Student: The target is Streptococcus phosphoglycerate mutase, possibly one domain of it: MKISKNWFVRFEPNFQSSQKTILYNKLNGDLYELSEVYFDFINNINQKKEFSILIMKKYNINQSDVEQISKTILENLISLGVILND

The starting minibinder is: PPNFPPGSPAAELYRKASDEGRTKLTKAQFVRASTARAESEGDREAKLSFIDFLEIPAKRIGKDFQRELERLRQ

Co-folded model of the target and the binder:
């Protein structure tokens, strides 16, 4: 998996008093504010074990729940065109 | 769909990962939110890095935003 070259990803540690993931489409100018867990996913793209360990510890949830939530994150990023599945 | 107990850590994280956690911003909203904290010398550097982040052509941003960028670069 890889991030589309048409999208720019930025982590904002203090965006309106919370941590956010900012996605920007360079082609059409679309701009999205997403929760911080999306940056955790993108920053550990193709590193499923590292991502799972991080999320289980950070959010105090089990591996099965992480797998279900990871599927949702991935599906949403593919639907937006941010992630290309080779 | 996942069936997490209401109020559980998994339910809360799923909400953040779902469509409820996605907000489409206008360029003006993002610019104002990103630059509103540039009130010190350190925050000035954060505002300037914002320009590199967006990579937006000047005519897509508009004249009011260009004036704000010029003032920040002073």
């Amino acid at each position: 998996m890889k991030i589309s070259k048409n999208w720019f990803v930025r982590f904002e540690p203090n965006f309106q008093s919370s941590q956010k993931t900012i996605l920007y489409n360079k082609l059409n100018g679309d701009l999205y504010e997403l929760s911080e867990v999306y940056f955790d996913f993108i920053n550990n793209i193709n590193q499923k074990k590292e991502f799972s360990i991080l999320i289980m510890k950070k959010y105090n949830i089990n591996q099965s729940d992480v797998e279900q939530i990871s599927k949702t994150i991935l599906e949403n990023l593919i639907s937006l065109g941010v992630i290309l599945n080779d | 769909p996942p069936n997490f107990p209401p109020g559980s850590p998994a339910a809360e994280l799923y909400r953040k990962a779902s469509d409820e956690g996605r907000t489409k911003l206008t360029k003006a909203q993002f610019v104002r939110a990103s630059t509103a904290r540039a009130e010190s010398e350190g925050d000035r550097e954060a505002k300037l890095s914002f320009i590199d982040f967006l990579e937006i052509p000047a005519k897509r941003i508009g004249k009011d935003f260009q004036r704000e960028l010029e003032r920040l670069r002073q």

Where do they meet?

Tutor: The binder's first helix lies against target V37, I69 and I73, its strand pairs with target E33, and its later helices cover target F8, F15 and Y24. All structures and binding effects here are computed, not measured.

Student: Binder Y14 touches target I69 and T72, while binder I56 and P57 lack steady contacts. What is the expected effect of Y14F/I56L/P57I?

Tutor: It is expected to enhance binding greatly. F14 keeps both contacts, L56 reaches target F8, and I57 meets target Y24 and L31. Added hydrophobic contact and removing a helical proline probably help, though no edit is isolated. This becomes the best design so far, the base for further edits.

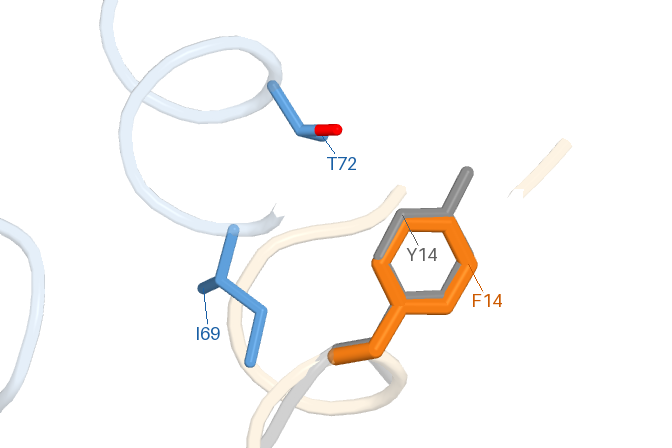
Y14F beside target I69 and T72, with the old side chain gray, the new orange and target residues blue. Each close-up shows one of several predicted models, with close polar atoms joined by dashes; the discussion ignores those that don't recur across predictions.

Student: Binder A10 touches target D65; L25, target L31 to E33; and F50, target R10, E12 and F15. Does A10L/L25F/F50Y weaken predicted binding?

Tutor: Yes, greatly. L10 adds target I61 and F25 adds target F15, but Y50 loses target R10. Binder F4 leaves target D65, Q68 and I69, perhaps displaced by leucine.

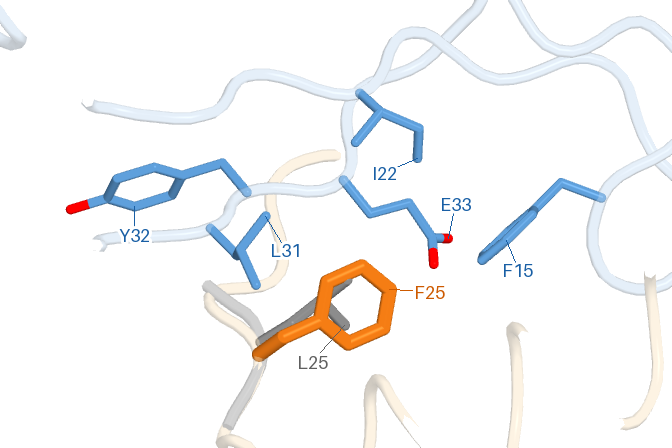
L25F beside target F15, L31 and E33.

Student: Binder R37 forms a salt bridge with target E12, which binder F50 also touches. What is your best estimate for R37F/F50E?

Tutor: Much weaker binding, by this estimate. F37 touches only target N14, and E50 merely grazes target R10. Losing both the charge pair and aromatic packing probably hurts.

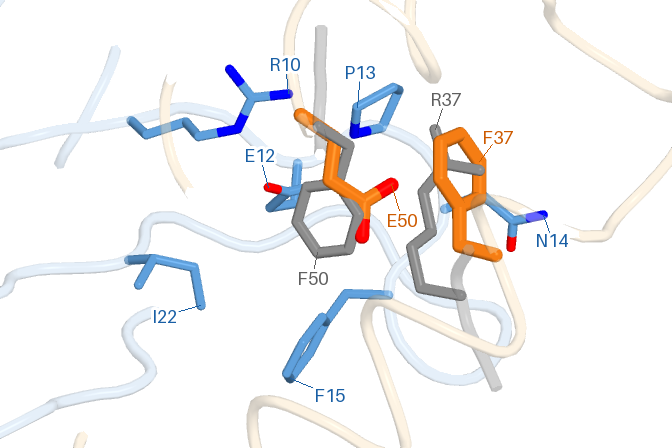
R37F/F50E beside target R10, E12, N14 and F15.

Student: Binder P9 grazes target Y59, A17 touches target I73, and R60 hydrogen-bonds to target Y24, K26 and L27. What should P9I/A17E/R60E do?

Tutor: It is expected to diminish binding greatly. No reliable pose emerges, so contacts cannot explain why.

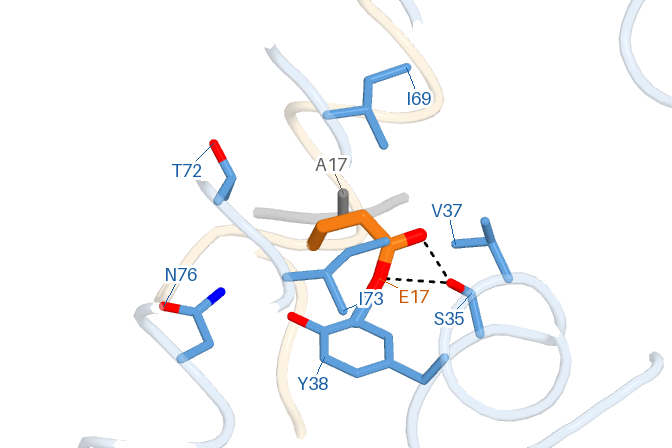
A17E beside target Y38, I73 and N76.

Student: Binder R22 touches target L34 and N76, R37 pairs with target E12, and L56 touches target F8. Does R22V/R37D/L56A weaken predicted binding?

Tutor: Yes, sharply. V22 touches target L34 and Y38, A56 loses its contact, and D37 shifts to target Q16 and S17, possibly repelled by E12.

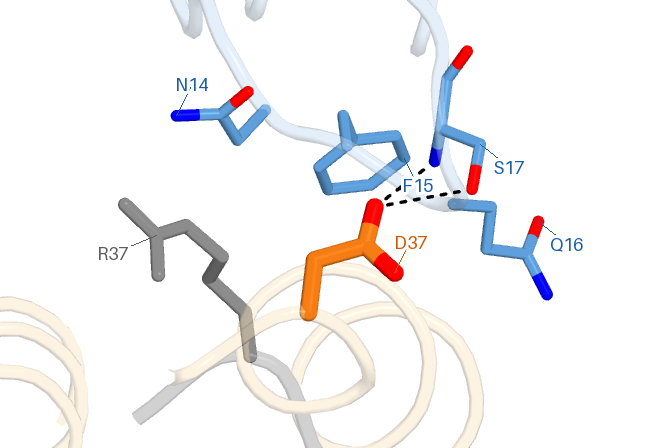
R37D near target Q16 and S17, with the old binder overlaid on the new pose.

Student: Binder P9 and S34 graze target Y59 and F15 respectively, and A10 touches target D65. Your estimate for P9I/A10V/S34T?

Tutor: Weaker binding, by this estimate. All three pack against those partners, but binder F4 again loses its contacts, suggesting little room for bulk nearby.

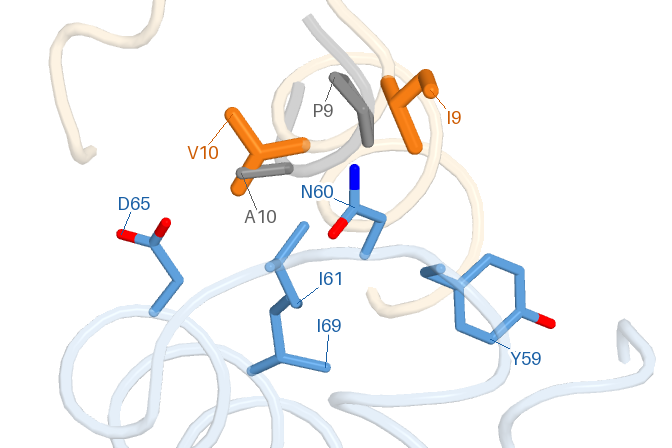
A10V/P9I beside target Y59, I61 and D65.

Student: Binder S18 grazes target Y38 and N76, T23 pairs with target E33, and R60 grips target Y24 and the adjoining loop. What is expected of S18F/T23Y/R60L?

Tutor: Predicted binding diminishes. F18 packs against target Y38, T72, I73 and N76, and Y23 keeps the backbone pairing. However, L60 makes no hydrogen bonds and binder A17 loses target I73 and N76, which may outweigh the gain.

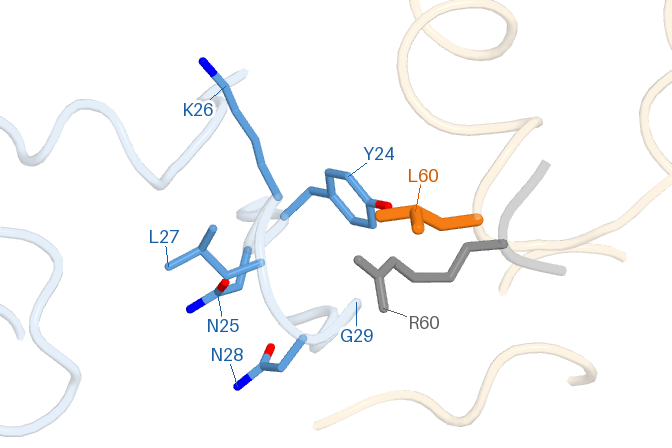
R60L beside target Y24 and K26.

Student: Binder G21 shares a backbone hydrogen bond with target S35. With S18 and R60 placed as before, does S18W/G21W/R60F weaken predicted binding?

Tutor: No, it looks about the same, and the edits are not kept. W18 touches target T72 and N76, W21 covers target L34, Y38, N76 and L80, and F60 meets target Y24 and K26. New packing may offset the arginine's lost hydrogen bonds.

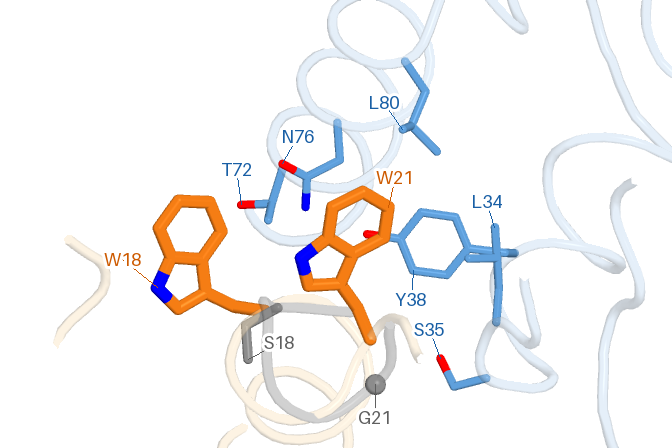
G21W/S18W beside target L34, Y38, T72 and N76.

Student: Binder A17 touches target I73, its backbone bonding to target Y38 and N76, while S49 hydrogen-bonds to target R10. Your estimate for A17Y/S49Y?

Tutor: Much weaker binding, as modelled. Y17 touches more residues and Y49 rests on target R10, but the hydrogen bonds to target N76 and R10 vanish. Small side chains probably fit better.

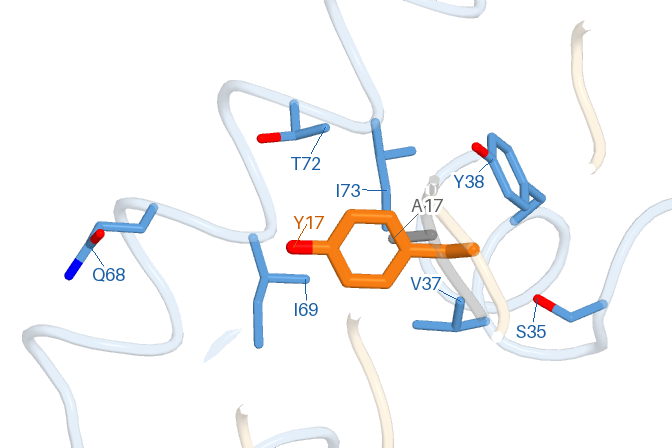
A17Y beside target V37, Y38 and I73.

Student: Binder A33 touches target F15 and Q16, and F53 touches target F8, R10 and I22. What should A33L/F53R do?

Tutor: It is expected to diminish binding greatly. L33 keeps its partners, but R53 loses target F8 and I22 and brings positive charge beside target R10, a likely repulsion.

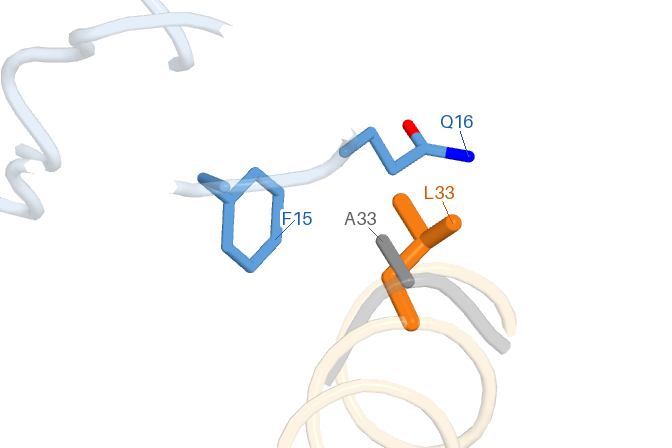
A33L beside target F15 and Q16.

Student: Binder F4 covers target D65, Q68 and I69, S18 grazes target N76, and K24 forms a salt bridge with target D30. Does F4N/S18N/K24E weaken predicted binding?

Tutor: Yes, greatly. Both asparagines make only glancing contact, and E24 faces the like charge of target D30. Lost packing and repulsion plausibly combine.

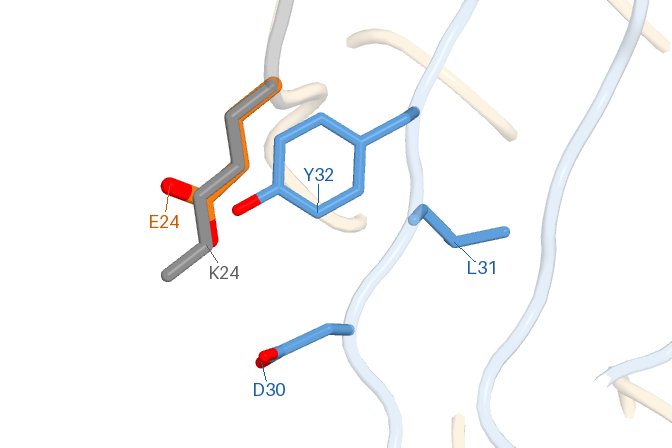
K24E beside target D30 and Y32.

Student: Binder A10 touches target D65, L25 pairs with target L31, and R60 bonds to target Y24, K26 and L27. Your estimate for A10F/L25N/R60T?

Tutor: Much weaker binding, by this estimate. F10 takes over binder F4's partners, apparently displacing it. N25 bonds to target E33 but loses the backbone pairing, and T60 holds only target Y24.

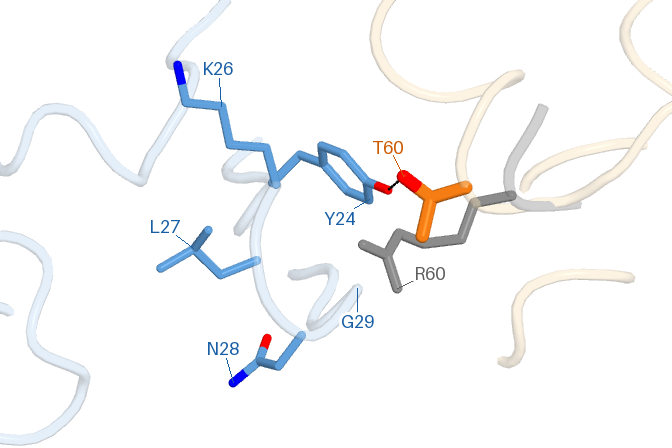
R60T beside target Y24, K26 and L27.

Student: Binder P9 grazes target Y59, L13 touches target V37, Y59 and I69, and I57 touches target Y24 and L31. What is expected of P9L/L13N/I57M?

Tutor: Predicted binding falls steeply. L9 and N13 lack steady contacts, and M57 keeps only target Y24. Polar asparagine probably suits that hydrophobic patch poorly.

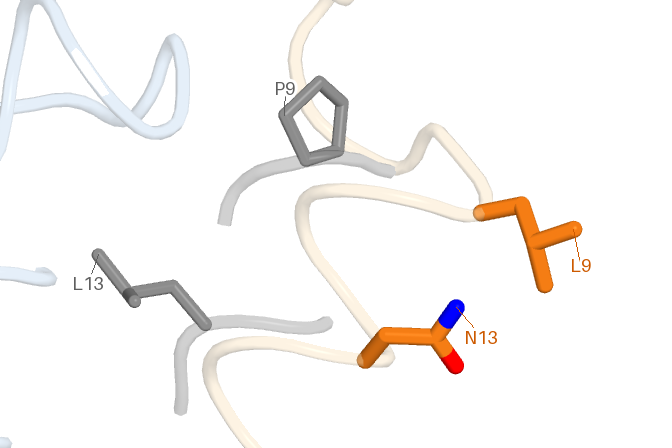
L13N/P9L, with the old binder overlaid on the new pose and no target residue near enough to draw.

Student: Binder G21 bonds to target S35, R22 touches target L34 and N76, and F50 covers target R10, E12 and F15. Does G21W/R22L/F50N weaken predicted binding?

Tutor: Yes, greatly. W21 and L22 both pack against target L34 and L80, but the backbone bond disappears and N50 only grazes target R10. Since W21 was tolerated earlier, losing the phenylalanine is a likelier cause.

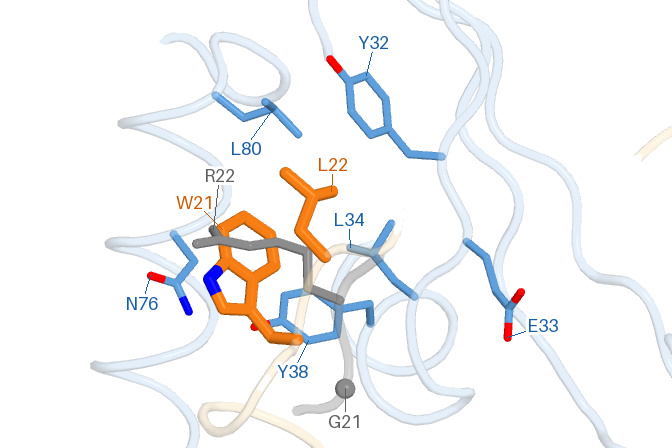
G21W/R22L beside target Y32, L34, Y38 and L80.

Student: Binder L13 touches target V37, Y59 and I69, and R60 grips target Y24 and its loop. Your estimate for L13I/R60Y?

Tutor: Binding is roughly preserved, by this estimate, and the best design so far stands. I13 keeps all three partners, while Y60 packs against target F8, Y24 and K26, perhaps compensating for lost hydrogen bonds.

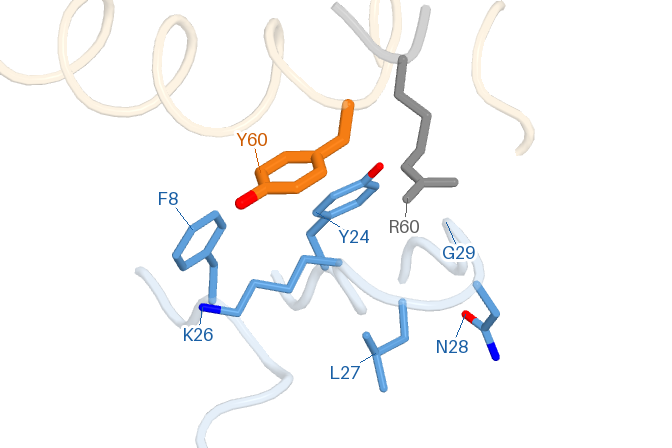
R60Y beside target F8, Y24 and K26.

Student: Binder R22 touches target L34 and N76, while binder K27 has no steady contact. What should R22I/K27S do?

Tutor: It is expected to enhance binding, and both edits are kept. Binder I22 adds target Y32 and Y38, while S27 still lacks a steady partner. Isoleucine, hydrophobic and suited to strands, probably fits this aromatic patch, though K27S may contribute.

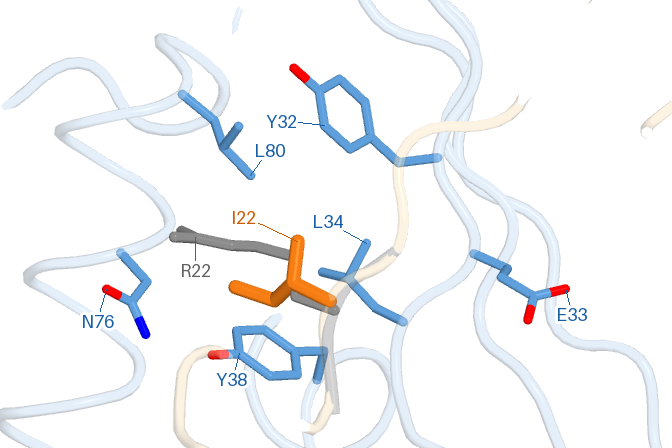
R22I beside target Y32, L34, Y38 and N76.

Student: Which design is best overall?

Tutor: The one carrying Y14F/R22I/K27S/I56L/P57I, predicted to bind far better than the start, with a confidently modelled interface: PPNFPPGSPAAELFRKASDEGITKLTSAQFVRASTARAESEGDREAKLSFIDFLELIAKRIGKDFQRELERLRQ

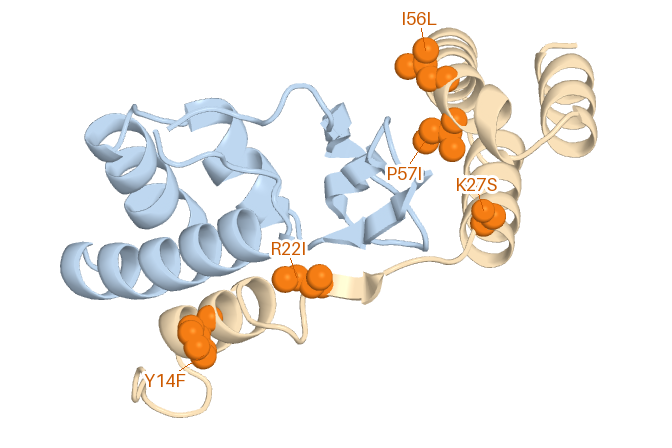
The final complex, with the target pale blue, the binder pale orange and changed side chains as orange spheres.

Student: What does this target want from a binder?

Tutor: Edits come in groups, so individual roles are inferred. The predictions favor hydrophobic binder residues in three places: F4, L13 or I13, and F14 against the target's helices; I22 and L25 along its strand; and F50, F53, L56 and I57 across target F8, F15 and Y24.

They also favor positive binder K24 and R37 opposite target D30 and E12, intact backbone pairing, and small residues at binder positions 10, 17 and 49. Binder position 60 appears to accept arginine or an aromatic ring. Avoid facing like charges, making hydrophobic anchors polar, and adding bulk that gains contacts by displacing existing ones.